Engineer: The target is an S1 motif domain-containing protein from Planctomycetota.

Target sequence: MIGPGGKTIRGIQEDEGVTIDVEEDGLVTIAGADEASVKRALARVEALTASVQVGRIYQGTVTSVKDFGAFVEILPGKDGLCHISELADQYVSSVSDVCRVGDTMMVKVIAVDEHDRVKLSRRAAMREAATAGKDDGAP

Starting nanobody: EVQLQASGGGLVQAGGSLRLSCAASRSISEFMYMGWYRQAPGKQRELVASIVLGSDAYYPDSVKGRFAISRDNAENTVYLQMNSLKPEDTAVYYCNTALSRKSTFWGQGTQVTVSS

Analyst: All structures and binding effects here are computed predictions, not measurements.

Engineer: Numbering sequentially along each chain, the first mutant changes the binder's Y to F at position 33 and Y to N at position 58. What happens?

Analyst: Y33 in CDR1 rests against target F68. Y58 in CDR2 contacts target I84 and Y91, and hydrogen-bonds to Y91 and the V92 backbone. Predicted affinity falls sharply. No reliable pose emerges, and neither substitution can be blamed separately.

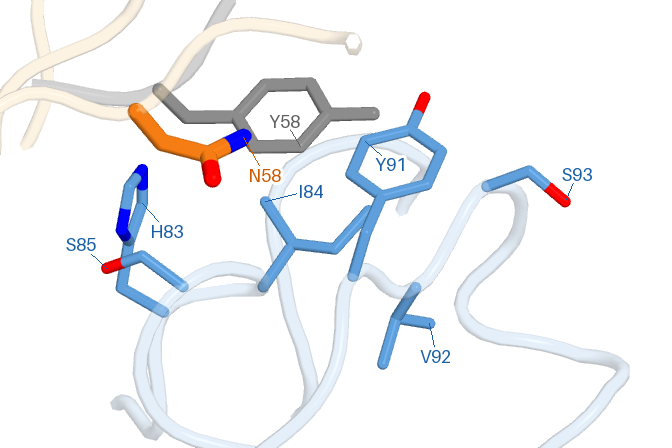
Y to N at position 58 near target I84, Y91 and V92, with the old side chain gray, the new orange and target residues blue. Dashes in these pictures mark polar contacts in a single prediction; some don't hold up in repeat predictions, and the text doesn't count them.

Engineer: What about M to I at position 32?

Analyst: M32 lies against target F71, L81 and R117. The substitution is predicted to impair binding. Isoleucine loses F71, perhaps because its branched chain has less reach, and binder R101 loses contact with target T63.

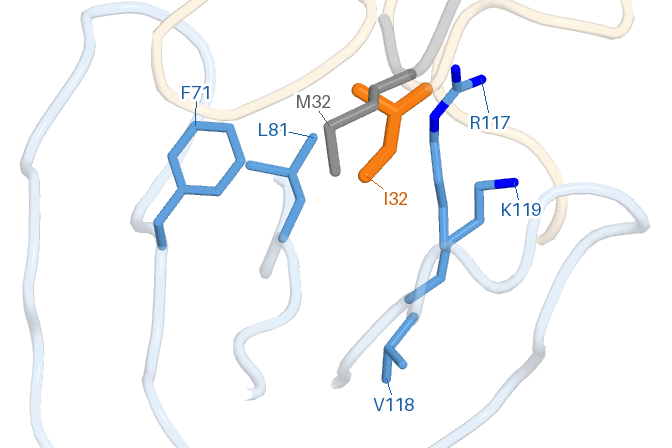
M to I at position 32, beside target F71, L81 and R117.

Engineer: And A to T at position 57?

Analyst: This CDR2 alanine has no stable target contact. Predicted affinity falls. The mutant cannot be placed confidently, so contacts offer no explanation.

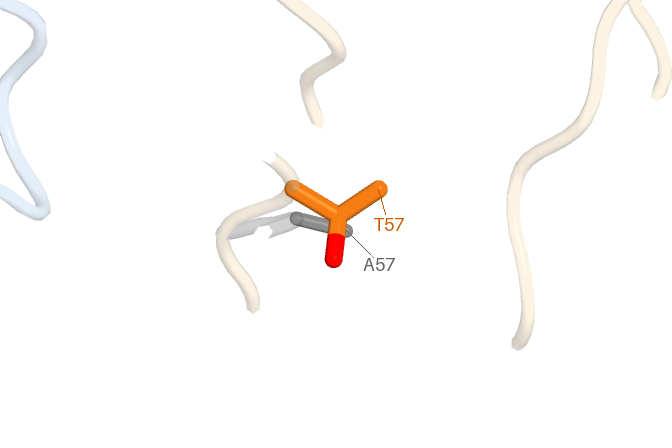
A to T at position 57, with no target residue close enough to draw.

Engineer: Suppose we combine F to I at position 31 with G to S at position 54?

Analyst: F31 grazes target R117, and G54 grazes target I110. The pair is predicted to impair binding severely and leaves the pose uncertain. Either original residue might support its loop's shape.

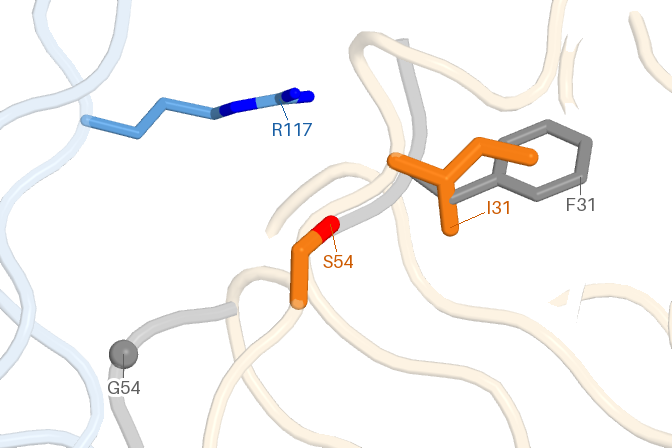
F to I at position 31 and G to S at position 54, overlaid on the earlier pose near target R117.

Engineer: How does Y to M at position 58 fare?

Analyst: This replaces the tyrosine that meets target I84, Y91 and V92. Predicted affinity drops steeply, with no dependable pose. Methionine's hydrophobic chain probably cannot replace the ring and its hydrogen-bonding hydroxyl.

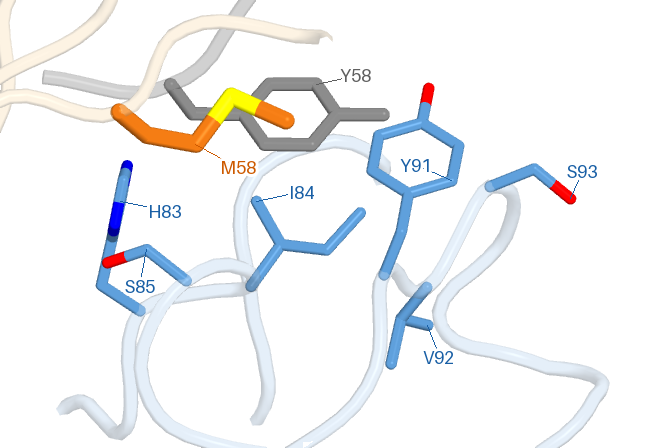
Y to M at position 58, near target I84, Y91 and V92.

Engineer: What about T to E at position 104?

Analyst: T104 in CDR3 makes no consistent target contact. Predicted affinity rises, and this mutant becomes the reference. Glutamate lies against target K66 and forms a salt bridge with it, which likely outweighs binder R101's lost packing against target T63.

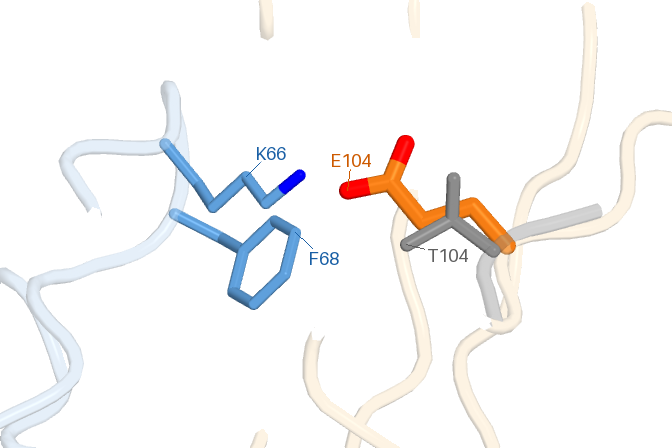
T to E at position 104, beside target K66 and F68.

Engineer: On that reference, what of S to G at position 29 with L to I at position 99?

Analyst: S29 brushes target E114, H115 and R117, while L99 has a backbone hydrogen bond with R117. Predicted affinity is about unchanged, so neither is kept. G29 still brushes R117, and the backbone bond survives, plausibly because it needs no particular side chain.

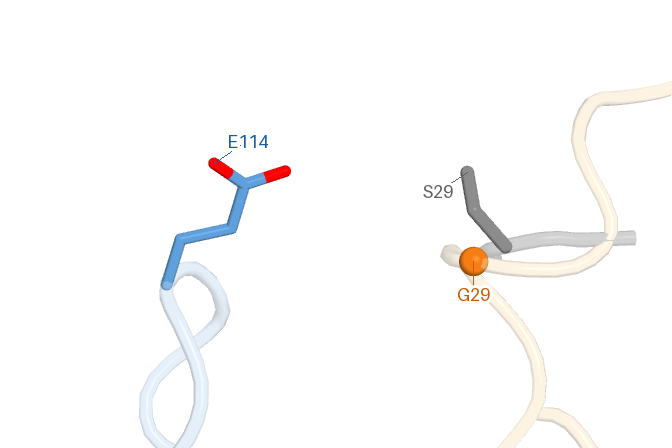
S to G at position 29, near target E114.

Engineer: And E to H at position 30 with S to K at position 55?

Analyst: E30 makes a backbone hydrogen bond with target R117, and S55 touches and hydrogen-bonds to target E86. Predicted affinity falls greatly. H30 keeps its bond and adds packing and a hydrogen bond with target H115. However, K55 loses E86, and binder D56 loses its backbone bond to target S85 and salt bridge to target R123. Lysine may be too long here despite complementing E86's charge, though its effect is not isolated.

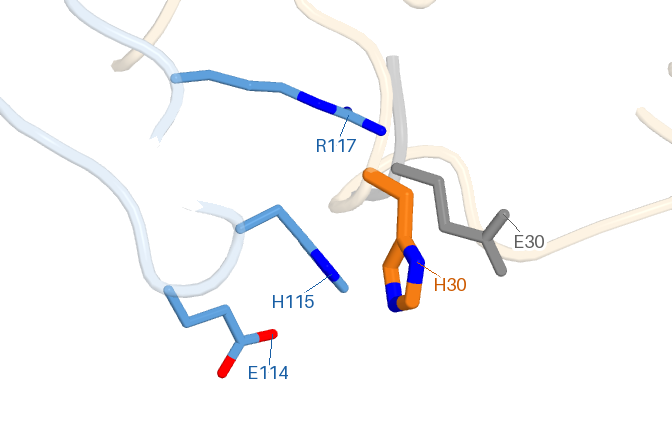
E to H at position 30, near target E114, H115 and R117.

Engineer: How about E to Y at position 30 with R to F at position 101?

Analyst: E30 has that backbone bond. R101 contacts target S64 and F71, hydrogen-bonds to T63, has a backbone bond with K66 and forms a salt bridge with D79. The pair is predicted to impair binding. Y30 adds contact with target H115, but F101 loses the T63 and D79 interactions, which may be the cost.

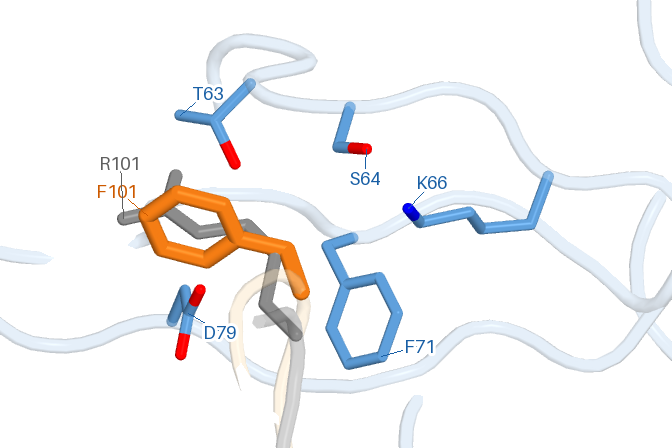
R to F at position 101, among target T63, S64, K66, F71 and D79.

Engineer: What does L to M at position 53 do?

Analyst: In the reference, L53 only skims target K119. Predicted affinity holds about level, and leucine stays. Methionine gains a backbone hydrogen bond with K119, apparently insufficient by itself.

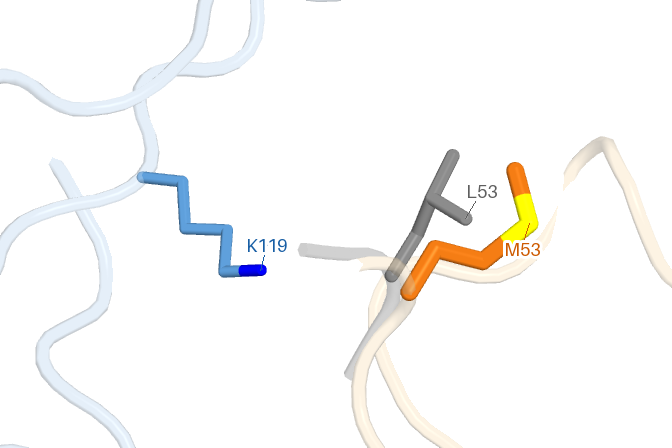
L to M at position 53, beside target K119.

Engineer: And Y to W at position 33?

Analyst: Y33 leans on target F68. Tryptophan is predicted to impair binding. It keeps F68 and reaches target L81, but binder E104 loses its salt bridge with target K66. The larger ring may disturb that pairing.

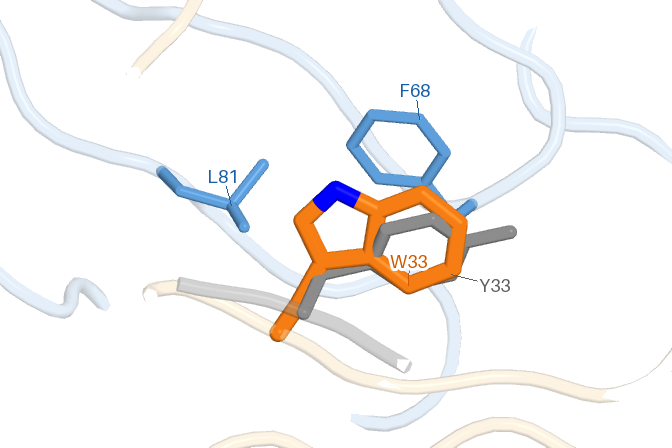
Y to W at position 33, beside target F68 and L81.

Engineer: What about Y to N at position 58 alone?

Analyst: Y58 still engages target I84, Y91 and V92. Predicted affinity falls. Asparagine retains only I84, and binder D61 also loses its packing and backbone bond with target Y91. The short amide probably cannot span this patch.

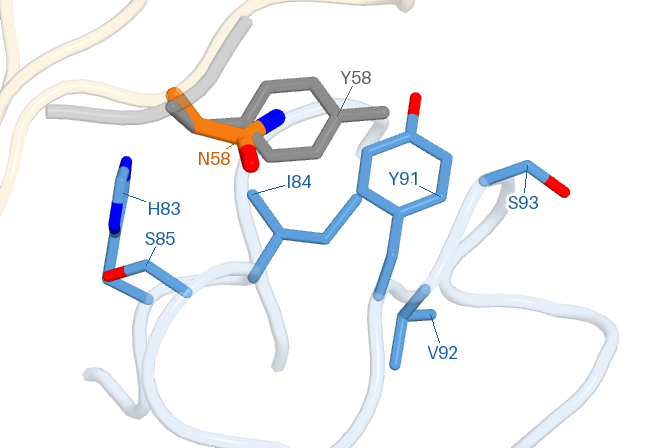
Y to N at position 58, near target I84, Y91 and V92.

Engineer: And L to I at position 53?

Analyst: L53 has just its marginal contact with target K119. This substitution is predicted to improve binding and joins the reference. Isoleucine gains a backbone hydrogen bond with K119, but so does methionine, so that alone is no explanation. Branching near the backbone might steady the loop.

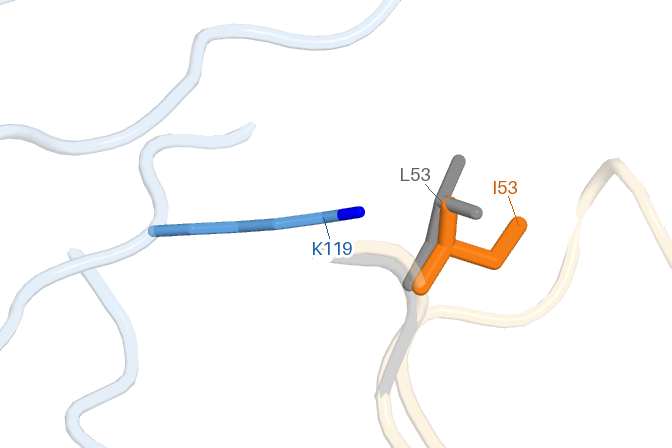
L to I at position 53, beside target K119.

Engineer: What happens with Y to R at position 33 plus I to L at position 51?

Analyst: Y33 contacts target F68, and I51 in CDR2 scarcely reaches target H83. Predicted affinity hardly moves, leaving the reference as it is. R33 contacts both F68 and H83, while L51 stays marginal. Binder Y37 gains a hydrogen bond to target D67 and binder E104 meets F68, but binder R101 loses its bond to target T63. These changes may cancel.

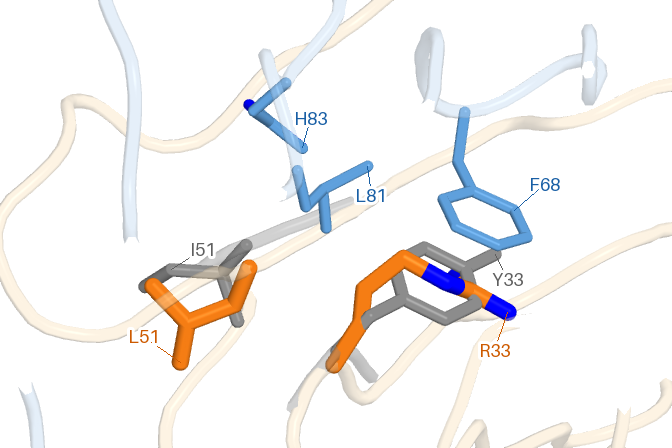
Y to R at position 33 and I to L at position 51, near target F68, L81 and H83.

Engineer: And Y to R at position 33 by itself?

Analyst: Again the ring against target F68 is replaced. Predicted affinity remains similar, so arginine is not retained. It touches target F68 and H83, and binder A98 now meets F68, suggesting that an aromatic ring is dispensable here.

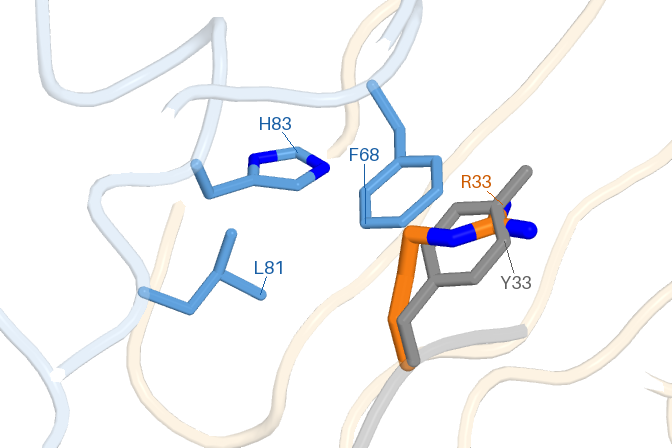
Y to R at position 33, near target F68, L81 and H83.

Engineer: What about Y to N at position 33 with I to L at position 51?

Analyst: Y33 sits against target F68, with I51 at the edge of target H83. Predicted affinity rises, and both substitutions enter the reference. N33 keeps the F68 contact, L51 remains peripheral, and binder A98 reaches F68. That last contact also appears with arginine alone, so it cannot explain the gain by itself. A smaller residue 33 may fit better, but asparagine's contribution is not isolated.

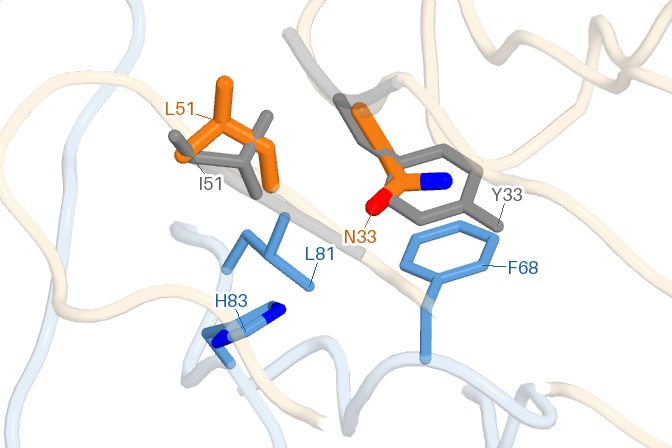
Y to N at position 33 and I to L at position 51, near target F68, L81 and H83.

Engineer: How does S to G at position 50 fare?

Analyst: S50 hydrogen-bonds to target H83. Glycine is predicted to impair binding greatly. It has no stable contact, and binder M32, S55 and D56 lose interactions with target F71, E86 and S85, respectively. New packing appears at target S85, R117 and K119, suggesting that the interface shifts without serine's hydroxyl.

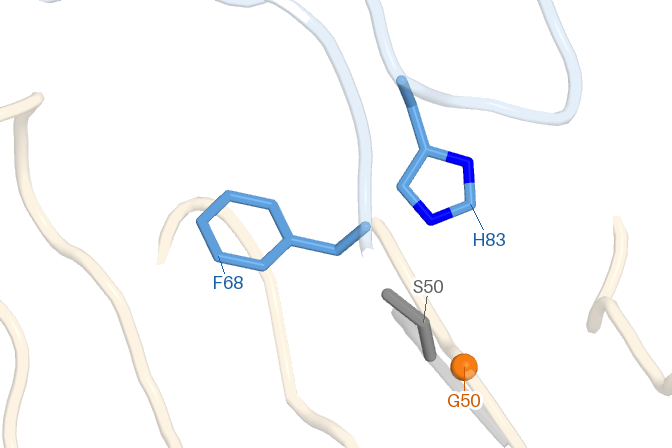
S to G at position 50, near target F68 and H83.

Engineer: And Y to S at position 58?

Analyst: Y58 spans target I84, Y91 and V92. Predicted affinity falls sharply, so tyrosine stays. Serine merely grazes target H83 and I84, probably being too short to reach tyrosine's hydrogen-bond partners. Added contacts elsewhere with target T63, K66 and F68 do not compensate.

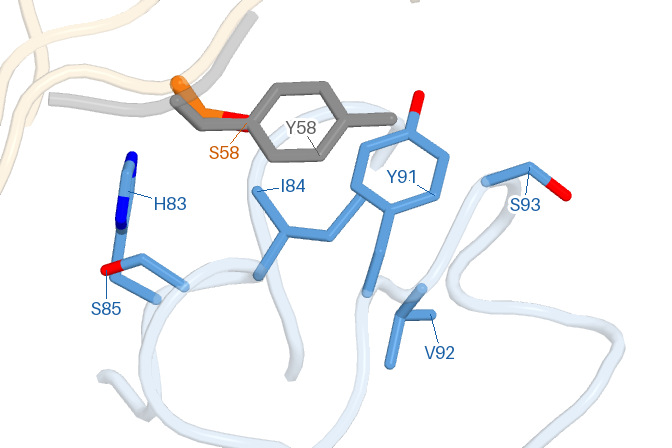
Y to S at position 58, near target H83, I84, Y91 and V92.

Engineer: Which design is best overall?

Analyst: The one carrying N33, L51, I53 and E104. Its predicted affinity is far above the starting design's, with moderate confidence in the modelled interface.

Final sequence: EVQLQASGGGLVQAGGSLRLSCAASRSISEFMNMGWYRQAPGKQRELVASLVIGSDAYYPDSVKGRFAISRDNAENTVYLQMNSLKPEDTAVYYCNTALSRKSEFWGQGTQVTVSS

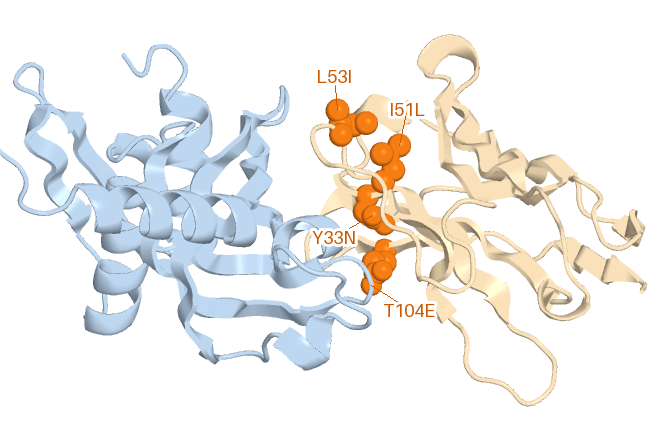
The final complex, with the target pale blue, the binder pale orange and side chains differing from the start as orange spheres.

Engineer: What does this target want from a binder?

Analyst: In CDR2, the predictions favor tyrosine at 58 against target I84, Y91 and V92, serine's hydroxyl at 50 for target H83, and isoleucine at 53 beside target K119. Elsewhere they favor methionine's reach at 32 toward target F71, an acidic residue at 104 for target K66, and asparagine at 33 against target F68, accompanied by binder L51.

Less directly, they support keeping small, polar S55 for target E86, and the salt bridges from binder D56 and R101 to target R123 and D79. They argue against tryptophan at 33, glycine at 50, threonine at 57, removing the ring at 58, and combining isoleucine at 31 with serine at 54. Extra contacts bring no predicted benefit when they come at the cost of established polar interactions.